The target is a DUF2442 domain-containing protein from Cyclobacterium.

Target sequence: MSTLTDKKINRAKKVWFTEERLYVLLEDGREIGTPIEWFPKLRHASKEHLNNWRLIGGGIGIHWEGLDEDLSVNGLLK

Starting nanobody, numbered sequentially along the chain: QVQLVESGGGLVQAGGSLRLSCAVSGRTDSVLAVGWFRQAPGKEREFVAGIRRFLGTTYVADSAKGRFTISRDNAKNSVYLQMDSLKPEDTALYYCAAAFPFNVDTVGLPSAYDYWGQGTQVTVSS

All structures and outcomes here are computed rather than measured, so real binding may differ.

The first candidate tests D105S in the binder's CDR3 loop, and the predicted effect on binding is unfavorable. D105 forms a salt bridge with target K41. Serine is shorter and uncharged, and the variant has no reliable bound pose, which suggests that the charge pairing helps anchor the loop. The starting design stays.

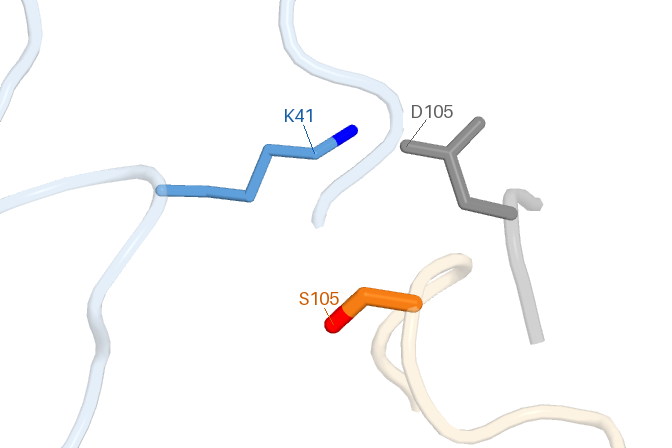
D105S beside target K41, with the old side chain in gray, the new one in orange and the target in blue. In every panel, a dashed line is a polar contact in that particular model; the text goes by what most predictions agree on, which may be fewer bonds.

With F54Y in CDR2, the modelled interaction is weakened. The binder's F54 rests against target I56, G57 and I60, a nonpolar patch. Tyrosine adds only a hydroxyl, which may be costly to bury there, though its placement is uncertain. F54 is kept.

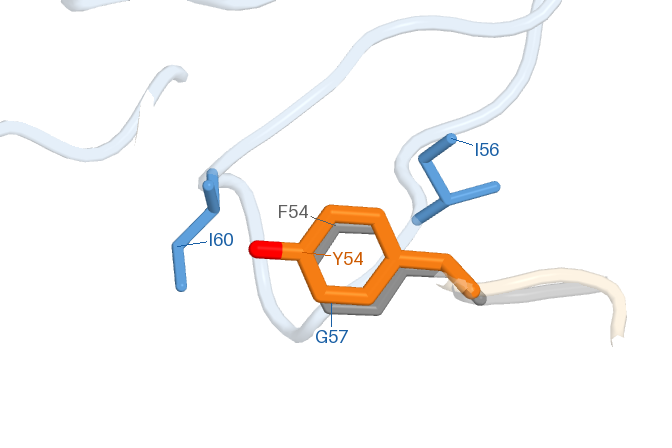
F54Y with target I56, G57 and I60.

The D105G candidate, also built from the starting design, is predicted to be the weaker binder. Glycine has no side chain to pair with target K41, and no clear binding arrangement emerges. As with serine, the missing negative charge is a likely cause.

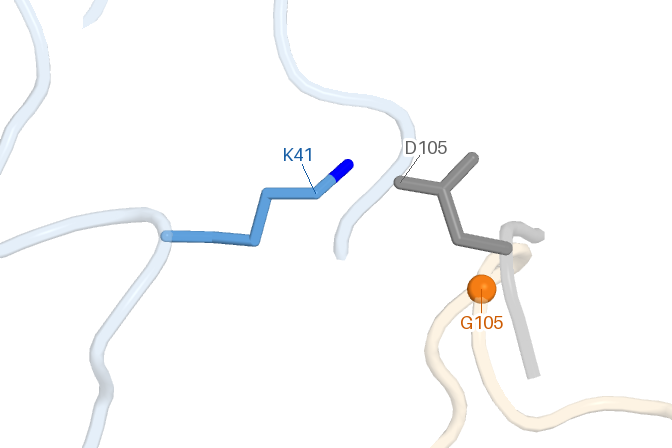
D105G next to target K41.

Against the starting design, the expected outcome for L32R in CDR1 is a large loss. The binder's L32 nestles against D70, L71 and S72 on a target strand. Arginine might seem a good partner for target D70, but the variant cannot be placed reliably. A long, charged side chain probably fits this spot poorly.

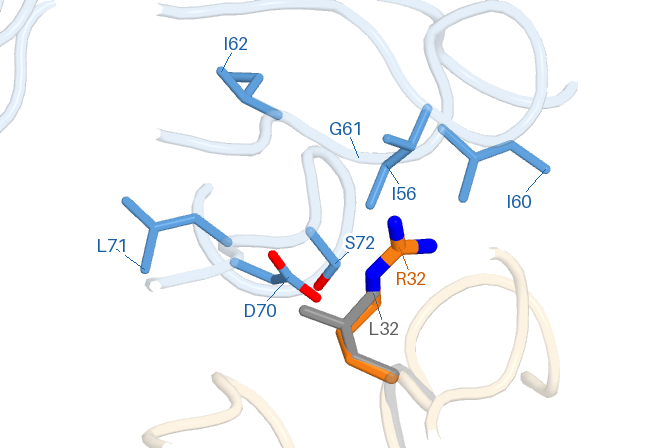
L32R laid onto the earlier design's pose, among target I56, I60, G61, I62, D70, L71 and S72.

L32Q is tested next, and the prediction is strongly unfavorable. Leucine's packing against target D70, L71 and S72 gives way to an uncertain pose. Glutamine is neutral but polar, so the trouble seems to go beyond charge: this position appears to need a hydrophobic side chain.

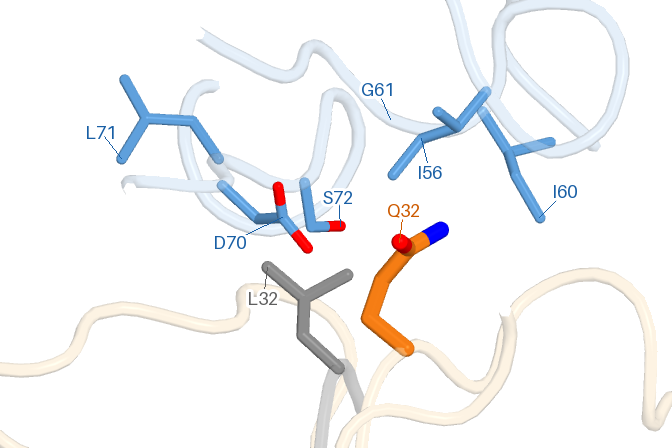
L32Q with target I56, I60, G61, D70, L71 and S72.

D105E leaves the predicted interaction essentially undisturbed. Glutamate is one carbon longer than aspartate but makes the same salt bridge to target K41, suggesting that charge matters more than exact reach. With nothing gained, D105 stays.

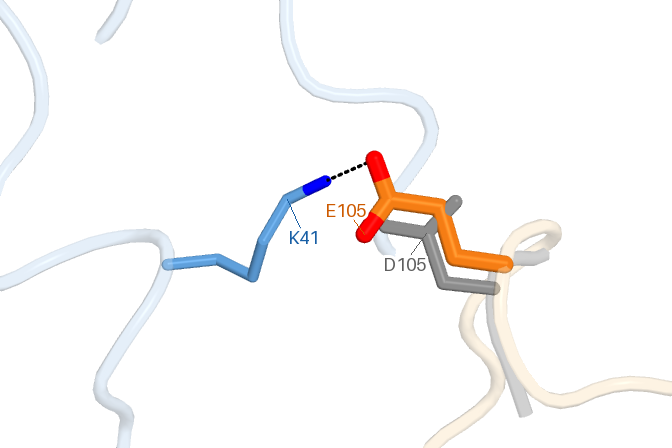
D105E alongside target K41.

Made from the starting design, the D29G candidate is expected to bind more weakly. In CDR1, D29 hydrogen-bonds to target N74. Glycine removes that side chain and loosens the backbone, and either change could explain why the model finds no convincing pose.

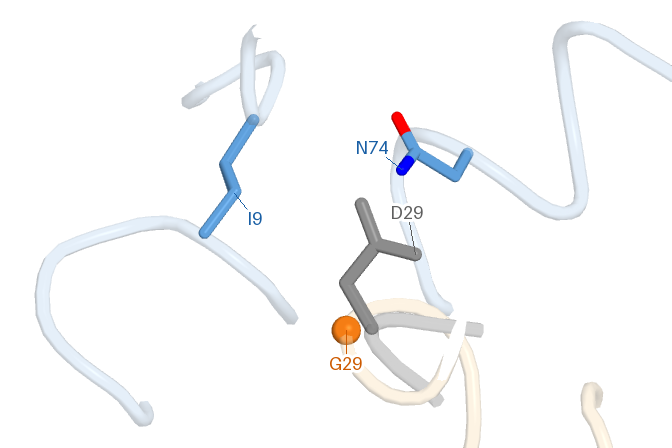
D29G near target I9 and N74.

For D29Q, the computed outcome is a loss relative to the starting design. Glutamine could in principle hydrogen-bond to target N74 as aspartate does, but it is longer and uncharged. The pose is too uncertain to show what it does instead.

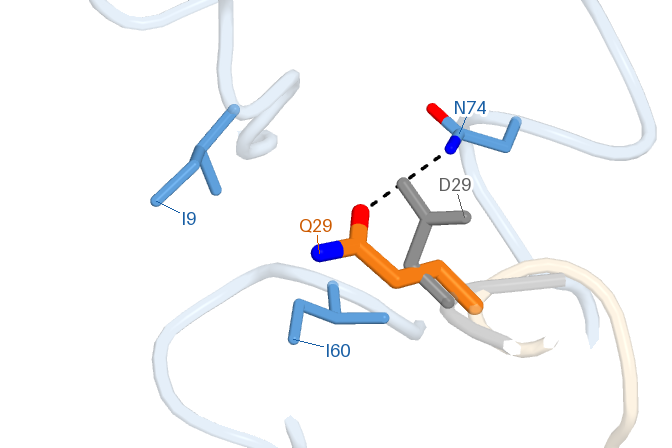
D29Q with target I9, I60 and N74.

P101V in CDR3 is evaluated, and the predicted effect is favorable. Proline and valine both lie against target L71, so the contacts alone don't explain the gain. Valine keeps a nonpolar surface while freeing the backbone from proline's ring, which may help the loop settle along the target strand. This candidate becomes the best design so far.

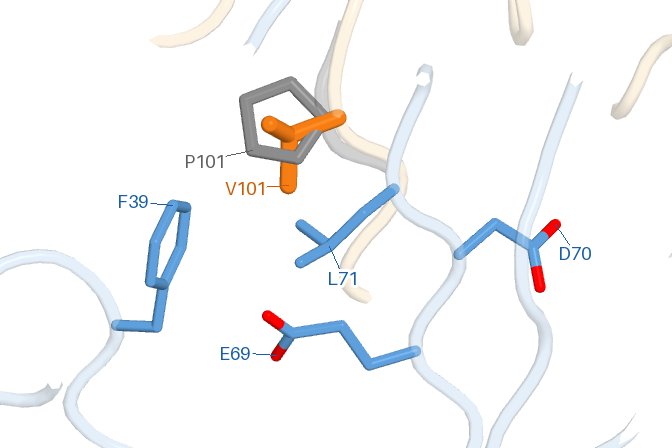
P101V among target F39, E69, D70 and L71.

When D29Q is added on top of P101V, the modelled interaction is about as strong as before. The binder trades a hydrogen bond to target N74 for packing against target I9. The same substitution hurt earlier, so its effect seems to depend on the rest of the binder. D29 is retained.

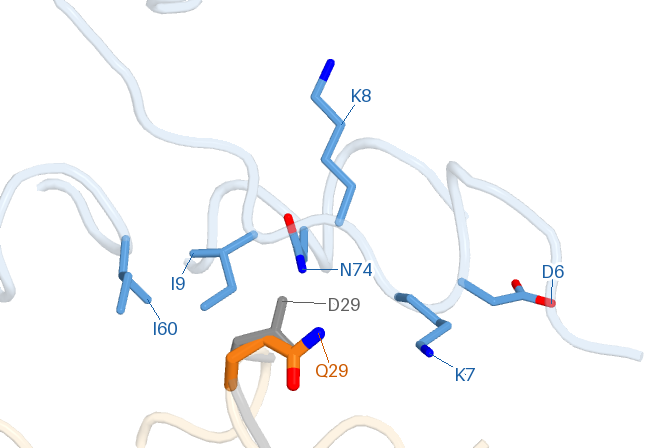
D29Q with target D6, K7, K8, I9, I60 and N74.

Built from the best design so far, the L32P candidate is predicted to be a far weaker binder. No dependable pose replaces leucine's fit against target D70, L71 and S72. Proline is nonpolar, but it probably reaches too little of that surface and may distort CDR1.

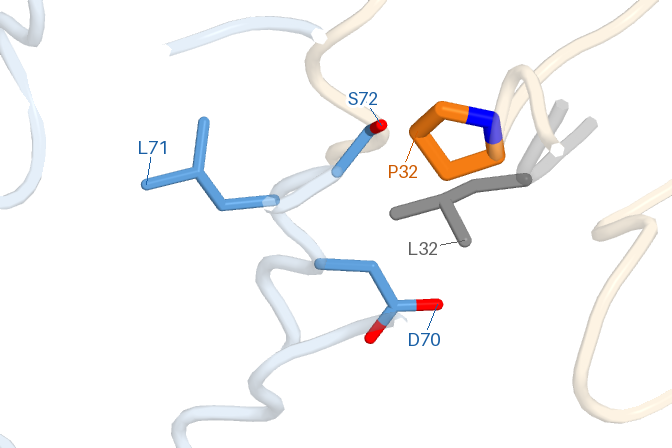
L32P beside target D70, L71 and S72.

The expected result of R52S in CDR2, compared with the best design so far, is a heavy loss. The binder's R52 forms salt bridges with target D68 and D70. Serine has neither the charge nor the reach for this acidic patch, which plausibly explains why the complex becomes ill-defined.

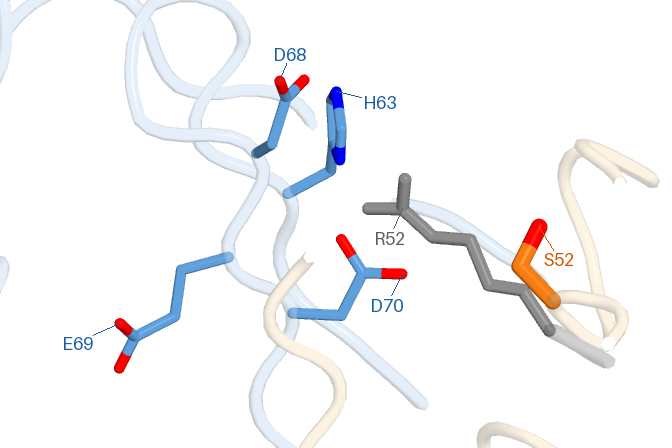
R52S with target H63, D68, E69 and D70.

D105K is assessed next, and the computed verdict is unfavorable. The new lysine still touches target K41, but like charges now sit where the salt bridge was. Binder N103 gains a hydrogen bond to the backbone of target L67, apparently too little to compensate.

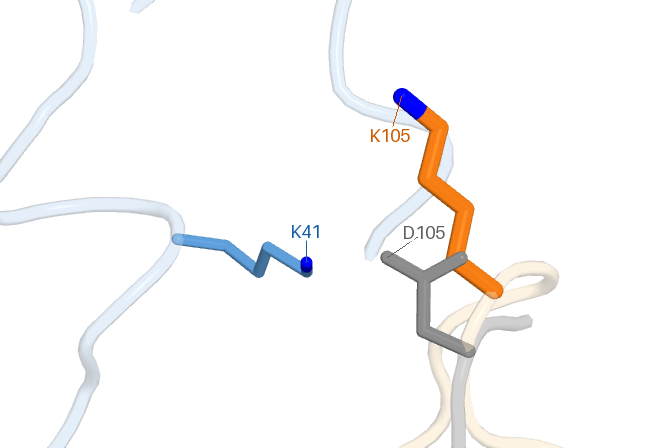
D105K next to target K41.

With F100S in CDR3, the predicted interaction is reinforced. Phenylalanine leans on target K78 while its backbone hydrogen-bonds to that of target S72. Serine gives up the K78 contact, keeps the backbone pairing and adds further hydrogen bonding to S72. Elsewhere, binder R27 gains a hydrogen bond to target N74, while binder D29 and L55 come to rest against target I60 and I56, respectively. Removing the bulky ring may let the loops seat more closely. F100S is carried forward with P101V.

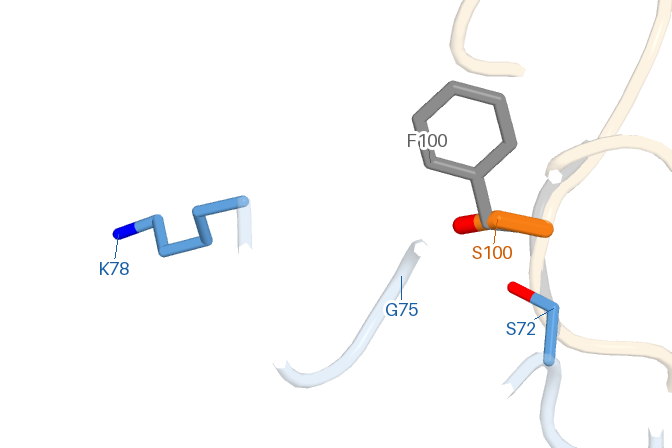
F100S with target S72, G75 and K78.

The L32I candidate, built on those two substitutions, is predicted to be a much stronger binder. Isoleucine meets the same target residues as leucine: D70, L71 and S72. Binder D29 gains a backbone hydrogen bond to target S72 and leaves target I60, while binder S100 loses its added bond to S72. These small exchanges don't obviously account for so large a gain, though isoleucine's branch near the backbone may suit the strand better. L32I joins the best design so far.

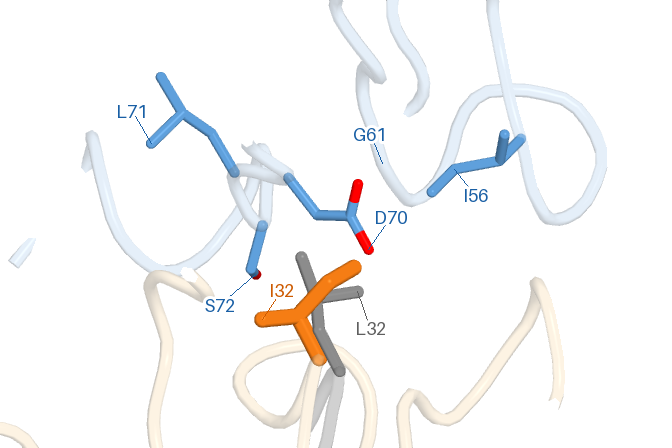
L32I among target I56, G61, D70, L71 and S72.

Relative to that design, the modelled outcome for R52N is a large loss. Arginine hydrogen-bonds to target H63 as well as pairing with target D68 and D70, and with asparagine the binder finds no settled position. As with serine, a short polar group seems unable to replace a long, positive one.

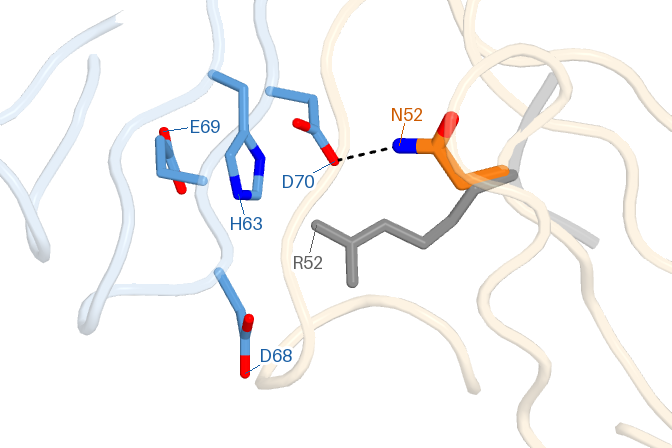
R52N near target H63, D68, E69 and D70.

S30Q in CDR1 is evaluated, and the prediction is neutral. Serine hydrogen-bonds to target N74, whereas glutamine lies along target N74, G75 and K78 and makes a backbone hydrogen bond to target S72. Binder D29 and S100 also gain hydrogen bonds to target N74 and K78, respectively. Extra contacts need not mean a better design, perhaps because holding a flexible, polar side chain in place has a cost. S30 stays.

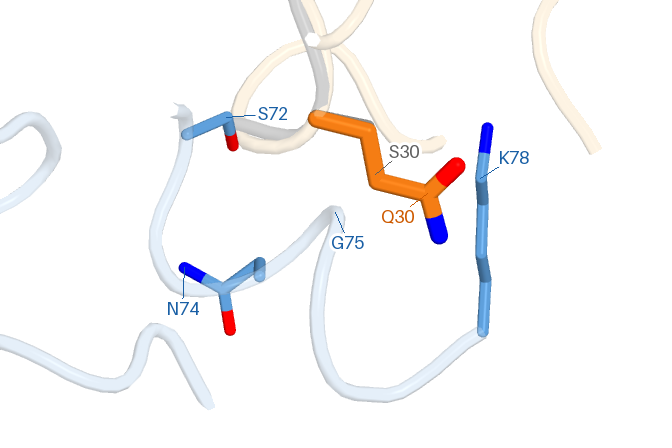
S30Q with target S72, N74, G75 and K78.

N103Q in CDR3 leaves the expected interaction about the same. Both amides hydrogen-bond to target E69, and the longer glutamine shifts its packing from target K41 to E69. That looks like an even trade, and N103 is kept.

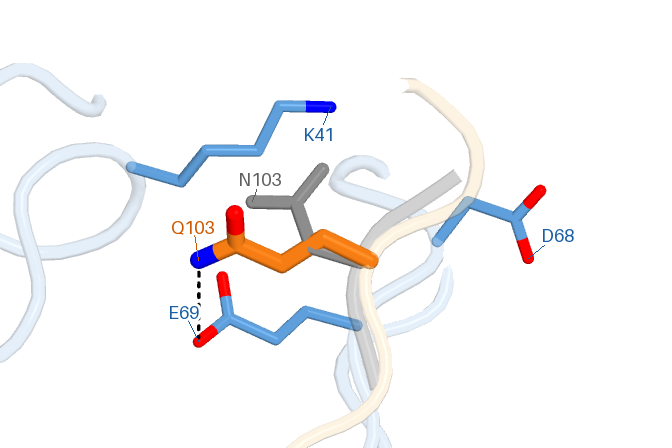
N103Q beside target K41, D68 and E69.

The best design overall carries L32I, F100S and P101V. It is predicted to bind far better than the starting nanobody, and its interface is modelled with confidence.

Final sequence: QVQLVESGGGLVQAGGSLRLSCAVSGRTDSVIAVGWFRQAPGKEREFVAGIRRFLGTTYVADSAKGRFTISRDNAKNSVYLQMDSLKPEDTALYYCAAASVFNVDTVGLPSAYDYWGQGTQVTVSS

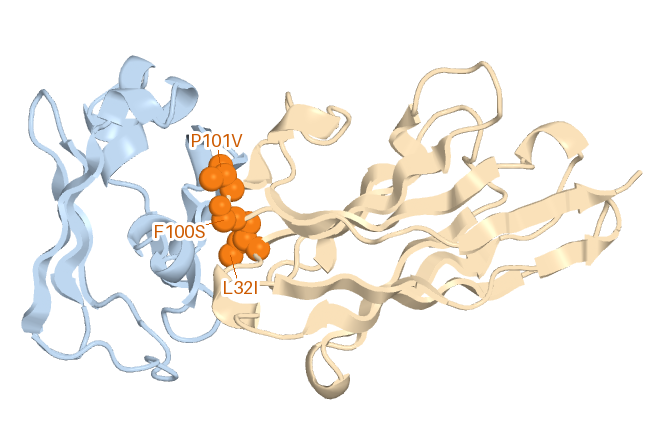
The final complex, with the target in pale blue, the binder in pale orange and the side chains that differ from the start as orange spheres.

The predictions favor a binder that fits closely along the target strand from D68 to S72. Binder position 32 needs a hydrophobic side chain there, with isoleucine the best of those tried and arginine, glutamine and proline all very costly. In CDR3, the backbones of S100 and F102 pair with target S72 and D70, while V101 covers target L71. Serine is preferred to phenylalanine at 100, and valine to proline at 101.

Around that core, the predictions favor complementary charges: arginine at binder position 52 for target D68 and D70, and either aspartate or glutamate at 105 for target K41. They disfavor short neutral residues at either position, and lysine at 105. Binder position 54 does better with phenylalanine than tyrosine against target I56, G57 and I60. The binder's polar positions 30 and 103 accept glutamine without benefit, while position 29 tolerates it only after P101V and fares worse with glycine in the starting design, leaving aspartate the safer choice.